# A nanobody against ribosomal protein uL23

A tyrosine near the N-terminus marked this site on large ribosomal subunit protein uL23 from Candidatus Woesearchaeota archaeon, offering a ring to pack against and a hydroxyl for hydrogen bonding. The structures and binding effects described here, however plausible, were computed rather than measured.

Target: MNPYEILNFPKTTEKAIRIMDSENKLVFSVKRTAKKPEIKKAVETAFKVKVERVRTLITPQGEKKAYITLTKDTPAMDLASDLGIM

Starting nanobody (VHH): EVQLAESGGGLVEPGGSLRLSCAASGRTSGIIQMGWGRQAPGKQRELVATIFKGGKILYVDSVKGRFTISRDNAKNTVYLQMNSLKPEDTAVYYCNAVTTLGGGGEERSWGQGTQVTVSS

This is the structural model for those sequences.
Amino acid sequence: MNPYEILNFPKTTEKAIRIMDSENKLVFSVKRTAKKPEIKKAVETAFKVKVERVRTLITPQGEKKAYITLTKDTPAMDLASDLGIM
Amino acid sequence: EVQLAESGGGLVEPGGSLRLSCAASGRTSGIIQMGWGRQAPGKQRELVATIFKGGKILYVDSVKGRFTISRDNAKNTVYLQMNSLKPEDTAVYYCNAVTTLGGGGEERSWGQGTQVTVSS
């Protein structure tokens, strides 16, 4: 799997950071055409974590964002620290 | 703004090695990841290797075990050590960085590129 066909970069907005702790979610910019199962697999493969759920939206500017809920065993804050975004 | 300057490209025989360097300058404190992409003739640019600010590293499958990304934080420089080079690695290699913007957004910047040619 080439996760670069799916994942662009993690979002670092204040809102994205807040939901890491409160909802155990990471937010990524993803390829506009990426589908939820592809995003789940890319994150699990790239970061060796288990994903509970993926939700997506497309912003008015055309960016596709993925809200990636990790399982209880995988704190989002720990992955964010490994990425250096918190 | 971040400026990226690549070096280290060249012509090499199959099985050989090259080391690429990319120095970042400007507003480097906002960098959350740096890495390398490449574009072969007639193909779309692909990301090859990324090192995140926290030290996490990703590679595309085709280079795992052969390429190593590393960094020198004191010099704001990343390197790509390319071993066991194959003709299919022939491409222009581009350094890239993703930076945070003051308003909470992100921006990817690319360097000018350095040519790597593996001839058989």

Numbering is sequential along each chain. The target's tyrosine, Y4, lay against binder residues L47, T50 and L58. The binder's CDR2 also covered target F47 and L83, while CDR3 met the target's stretch from N8 to T12.

## G54L+R108N

This variant was predicted to be strongly affinity-lowering. G54 in CDR2 had shared a backbone hydrogen bond with target L83, and R108 in CDR3 had bonded to the backbone of target N8. No reliable complex emerged, and neither change could be singled out.

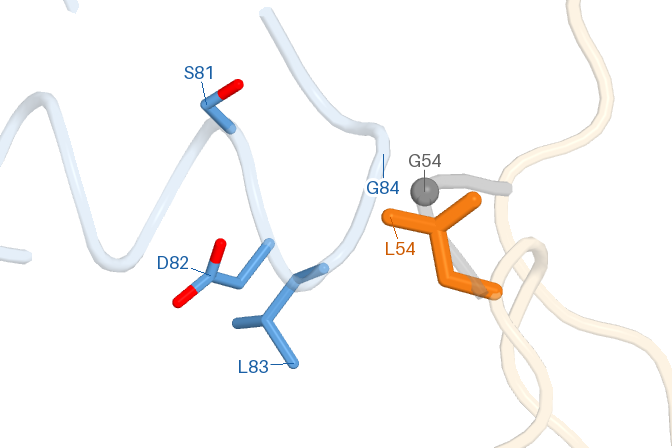
G54L beside target S81 to G84, with the old residue gray, the new one orange and the target blue. In every panel, a dashed line is a polar contact in that particular model; only those that persist from model to model count as bonds in the text.

## G54I+G104E

Introduced together, these changes were a large setback for modelled binding, leaving no dependable pose. G104 in CDR3 had made no steady contact, so suspicion fell on position 54, where branched isoleucine may have strained the backbone that met target L83.

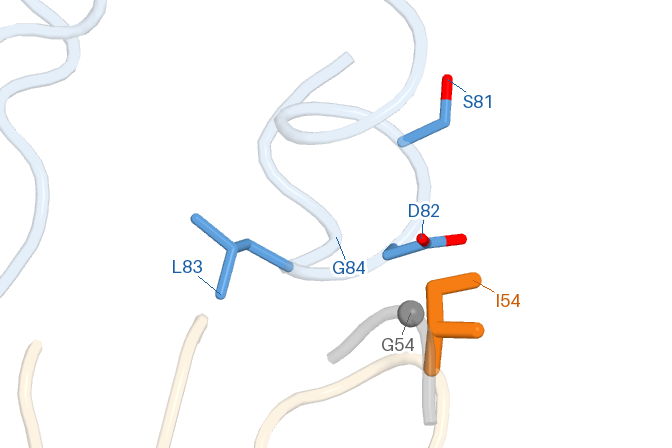
G54I near target D82, L83 and G84.

## F52I+R108D

Calculations indicated that this pair strongly disfavored complex formation. F52 in CDR2 had nestled among target P10, F47 and L83. The variant could not be placed confidently, perhaps through losing that ring, losing the hydrogen-bond donor at 108, or both.

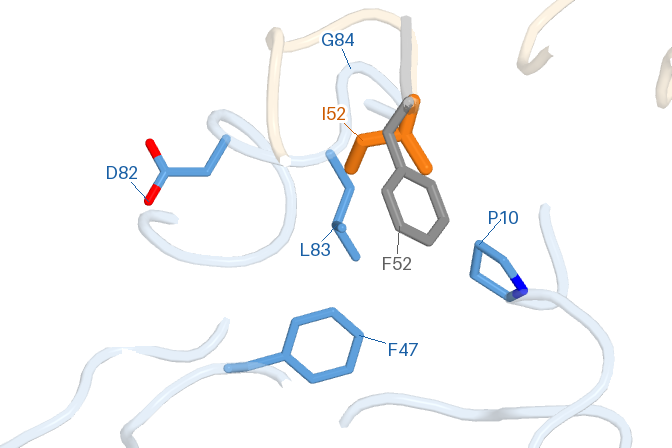
F52I laid onto the earlier pose, among target P10, F47 and L83.

## V98A

The binder bearing V98A was predicted to stick far worse than the working design. This CDR3 position still touched target F9, but alanine presumably covered less of the ring. Elsewhere, binder T50 lost a hydrogen bond to target Y4, and binder K56 left target F47.

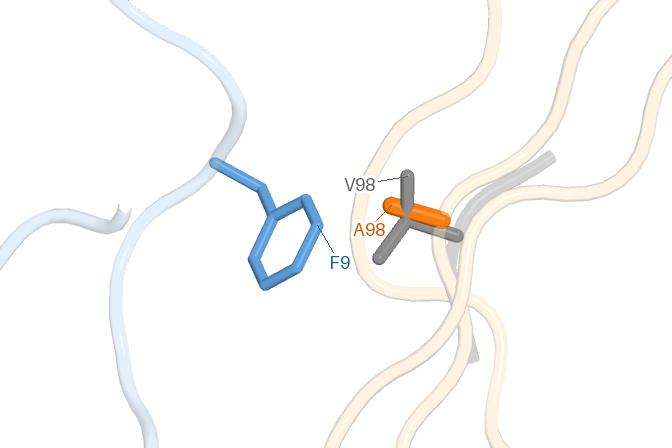
V98A against target F9.

## K56I

Given K56I, the model expected improved binding. Lysine at this CDR2 position had rested against target F47 and L83; isoleucine kept both and added target D82. Its branched hydrocarbon probably fitted this largely nonpolar patch more snugly. K56I entered the working design.

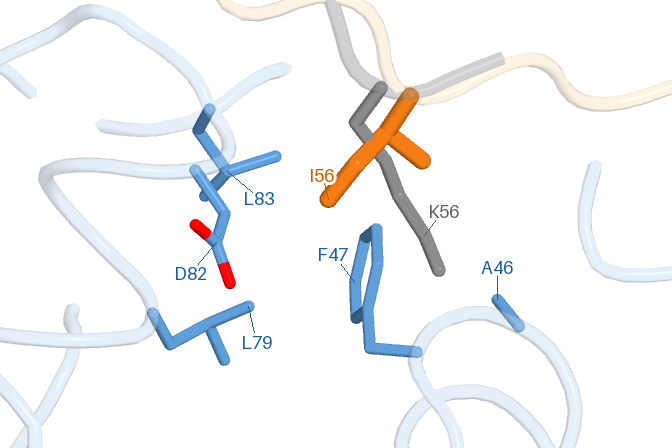
K56I with target F47, D82 and L83.

## E106Y

Variant E106Y was computed to be affinity-lowering. In CDR3, tyrosine preserved the packing against target F9 and K11 and the hydrogen bonds to target T12, even adding one to T13. However, the salt bridge to K11 vanished, as did some packing elsewhere, and these losses apparently outweighed the gains.

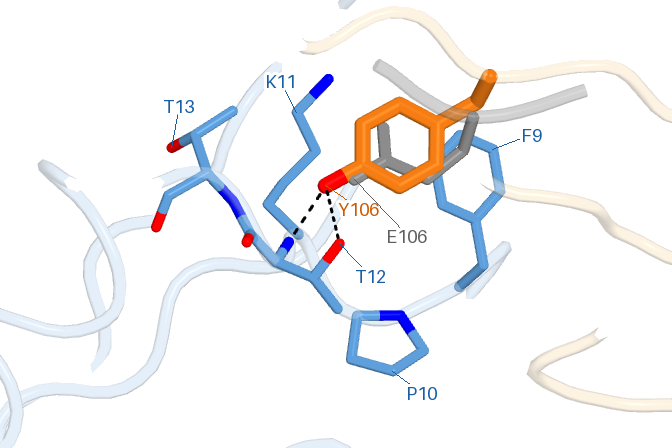
E106Y along target F9 to T13.

## I32K+Y59K

In this binder, the pair was a major blow to predicted binding, and no trustworthy pose remained. I32 in CDR1 had contacted target P10 and I85, whereas Y59 in CDR2 only grazed target Y4. A charge among the nonpolar neighbors of position 32 seemed the likelier cause.

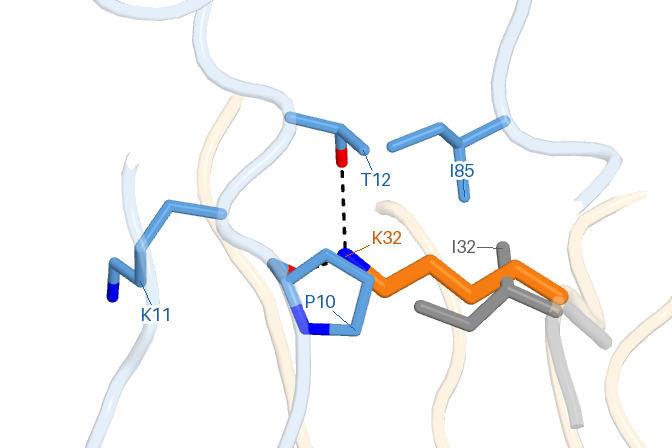
I32K near target P10, T12 and I85.

## T50Y+E106N

By calculation, these changes weighed heavily against complex formation. T50 in CDR2 had held target Y4 through packing and hydrogen bonds, but tyrosine merely brushed target L7 and N8. Asparagine at 106 kept the bonds to target T12 but lacked the charge to pair with target K11.

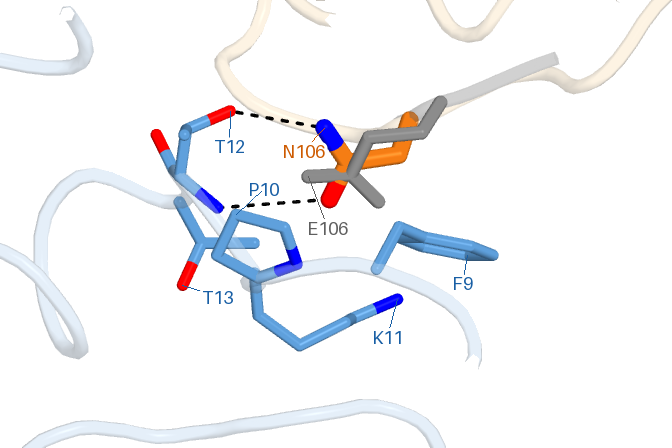
E106N beside target F9, K11 and T12.

## Q33L+K53R

With Q33L+K53R, the binder was expected to hold the target better than the working design. In CDR2, arginine retained lysine's contacts with target L83 and G84 and added a hydrogen bond to the G84 backbone. Position 33 in CDR1 skimmed target F9 and P10 before and after. Either the new bond or leucine's nonpolar character could have helped, and both changes were carried forward.

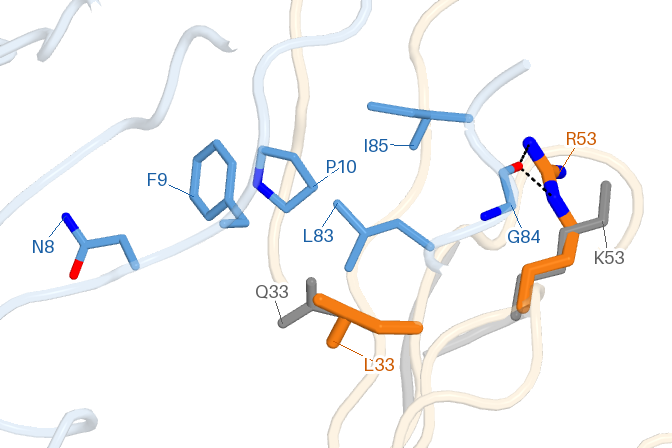
Q33L and K53R with target F9, P10, L83 and G84.

## T50Y

For T50Y alone, the model anticipated greatly diminished binding. The backbone hydrogen bond and packing with target Y4 survived, but threonine's side-chain bond did not. Tyrosine also has a hydroxyl, though probably too far from the backbone to serve here.

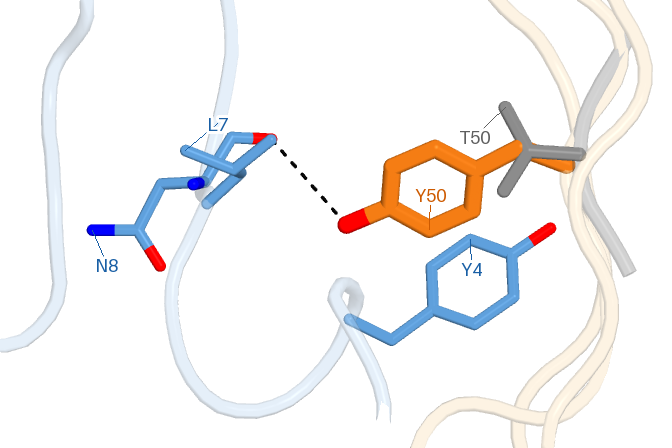
T50Y beside target Y4, L7 and N8.

## T100A+R108L

The prediction classed this CDR3 variant as affinity-lowering. Alanine maintained threonine's contact with target T12, but leucine lost arginine's bond to the backbone of target N8 and found no steady replacement. The missing donor was a plausible cause, although it was not tested alone.

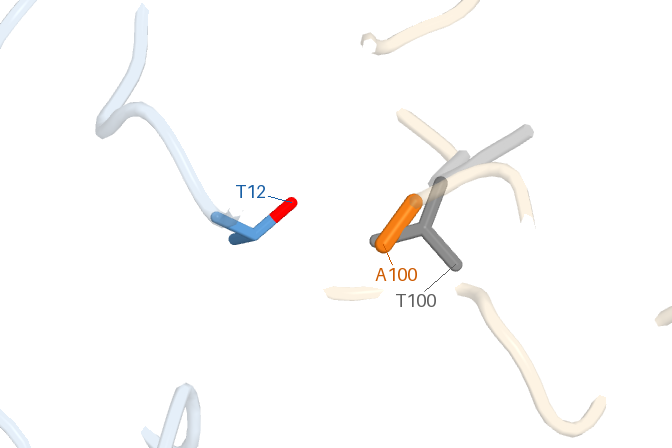
T100A next to target T12.

## I56R+E106I

These changes dealt modelled binding a severe setback, with no credible placement on the target. Binder I56 had lain against target F47, D82 and L83. At 106, isoleucine could supply neither glutamate's salt bridge to target K11 nor its hydrogen bonds to target T12, which may explain the result.

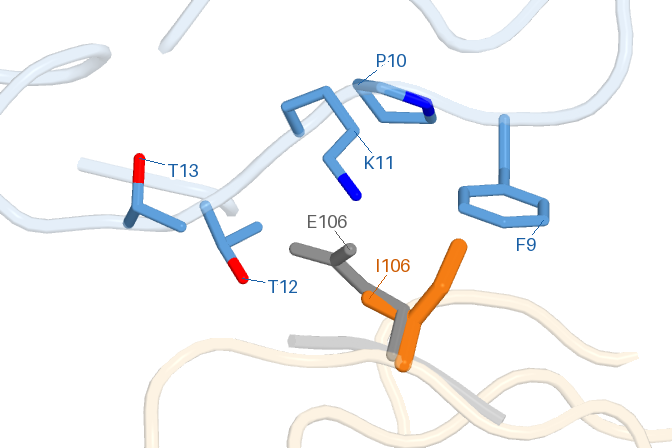
E106I superimposed on the earlier pose, near target F9, K11 and T12.

## R53K+I56K

Calculations indicated that restoring both lysines disfavored complex formation. Position 53 gave up its hydrogen bond to target G84, and position 56 its contact with target D82. This mirrored the earlier gains, suggesting that one or both contacts mattered.

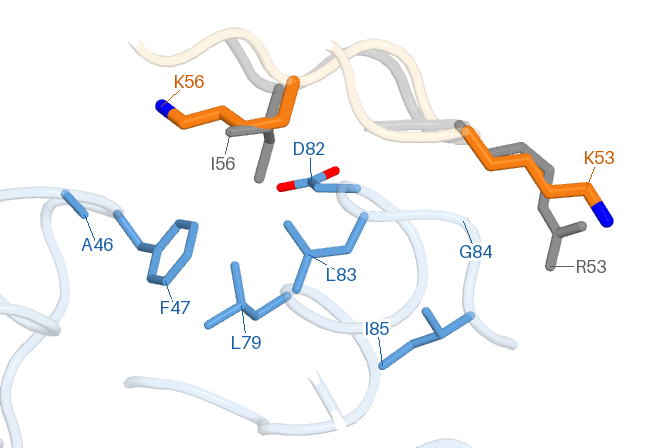
R53K and I56K with target F47, D82, L83 and G84.

## L33P+G54S

The binder carrying this pair was predicted to attach far more weakly than the working design, and its pose was uncertain. Binder L33 had only lightly touched target F9 and P10, while G54 bonded to target L83. Adding proline and removing glycine both restrict the backbone, so either might have distorted its loop.

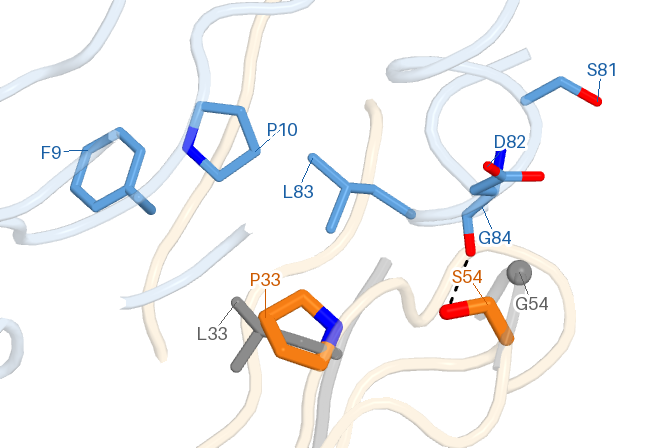
L33P and G54S with target F9, P10 and L83.

## I56R+T100D

Given these changes, the model expected stronger binding. Arginine kept isoleucine's packing and added a salt bridge and a backbone hydrogen bond with target D82, plus a bond to the backbone of target F47. Its long stem and charged tip seemed to suit a nonpolar patch with an acidic rim.

Aspartate at 100 made only faint contact with target T12, where threonine had packed. The contacts therefore pointed to arginine, but no variant isolated it. Both changes joined the working design.

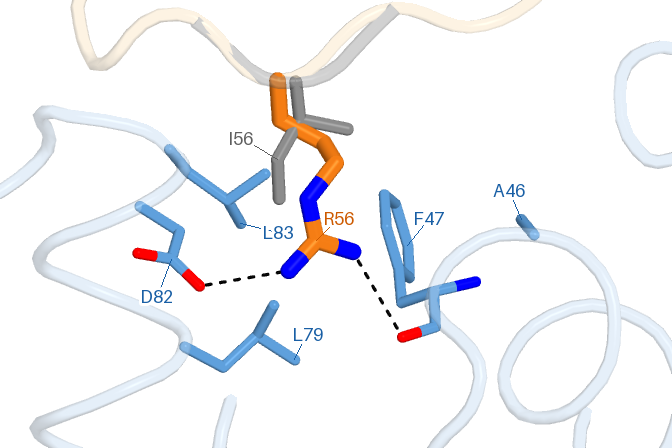
I56R among target F47, D82 and L83.

## R53Y+Y59V

This variant was modelled as sharply affinity-lowering. Tyrosine at 53 lost the hydrogen bonds to target L83 and G84, and binder R56 lost its packing and backbone bond with target D82. Position 59 stayed at the fringe of target Y4, so loosening around 53 looked more responsible.

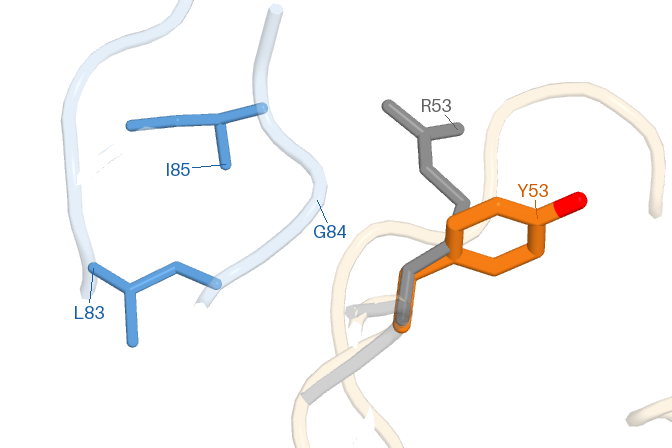
R53Y beside target L83, G84 and I85.

## L33D

Introduced alone, L33D was a large setback for predicted binding and left no convincing complex. Leucine's marginal contacts did not explain so great an effect. Possibly a carboxylate beside target F9 and P10 lost water without gaining a partner.

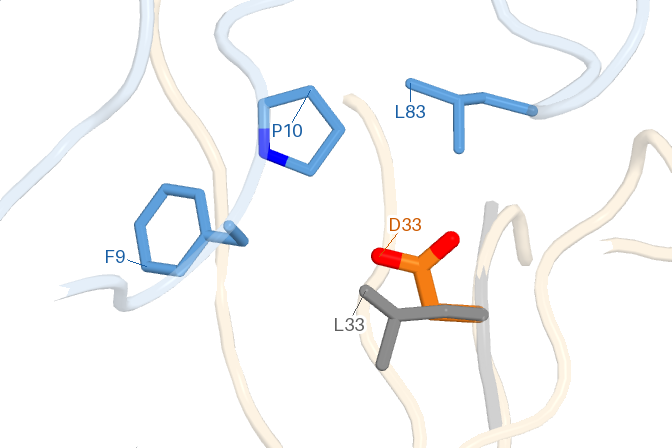
L33D overlaid on the earlier pose, near target F9, P10 and L83.

## F52W

The calculations found F52W highly unfavorable to complex formation. Tryptophan kept phenylalanine's partners and also reached target F28 and I85. Yet binder R56 lost its packing against target F47 and its backbone bond with target D82, and binder I32 left target T12. The larger ring probably displaced its neighbors.

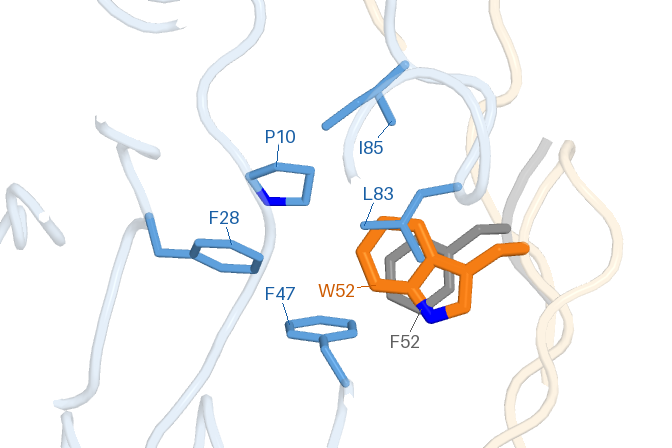
F52W among target P10, F28, F47, L83 and I85.

## I32T+G54S

The binder bearing these changes was expected to stick much less well than the working design, and no reliable pose was found. Binder I32 had leaned on target T12, and G54 had bonded to target L83. Every variant replacing G54 fared this way, suggesting a need for glycine, though each carried a second change.

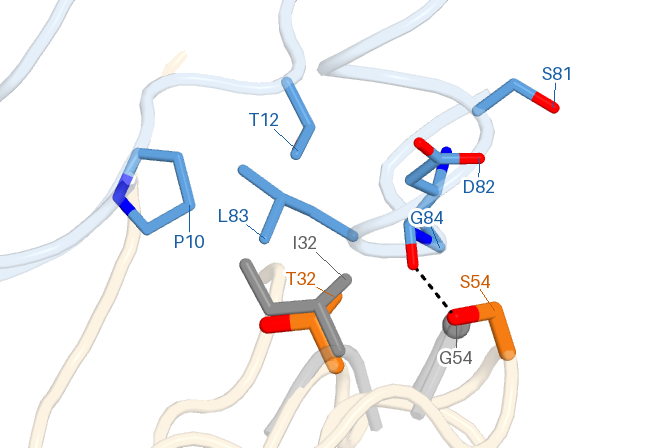
I32T and G54S with target P10, T12 and L83.

## Q33L+K53R+K56R+T100D

The best design carried these four changes. It had a confidently modelled interface and was predicted to bind far better than the starting nanobody.

Final sequence: EVQLAESGGGLVEPGGSLRLSCAASGRTSGIILMGWGRQAPGKQRELVATIFRGGRILYVDSVKGRFTISRDNAKNTVYLQMNSLKPEDTAVYYCNAVTDLGGGGEERSWGQGTQVTVSS

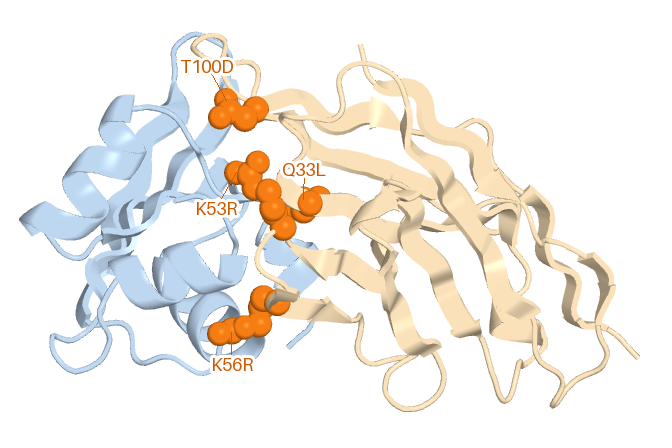
The final complex, with the target pale blue, the binder pale orange and the changed side chains as orange spheres.

## What this target wanted from a binder

The predictions favored a closely fitted CDR2: small, hydrogen-bonding T50 at target Y4, supported by L47 and L58, and phenylalanine at 52 against target P10, F47 and L83. They favored designs with arginines at 53 and 56, reaching the target's G84 backbone and D82 carboxylate, and with glycine at 54.

In CDR3, the model preferred valine at 98 against target F9, glutamate at 106 for target K11 and T12, and probably arginine at 108 for the backbone of target N8. In CDR1, nonpolar residues at 32 and 33 appeared safest.

The predictions argued against extra bulk at binder positions 50 and 52, a smaller side chain at 98, an acid at 33 and loss of the charge at 106. Paired changes also cautioned against replacing G54 or placing an aromatic ring at 53.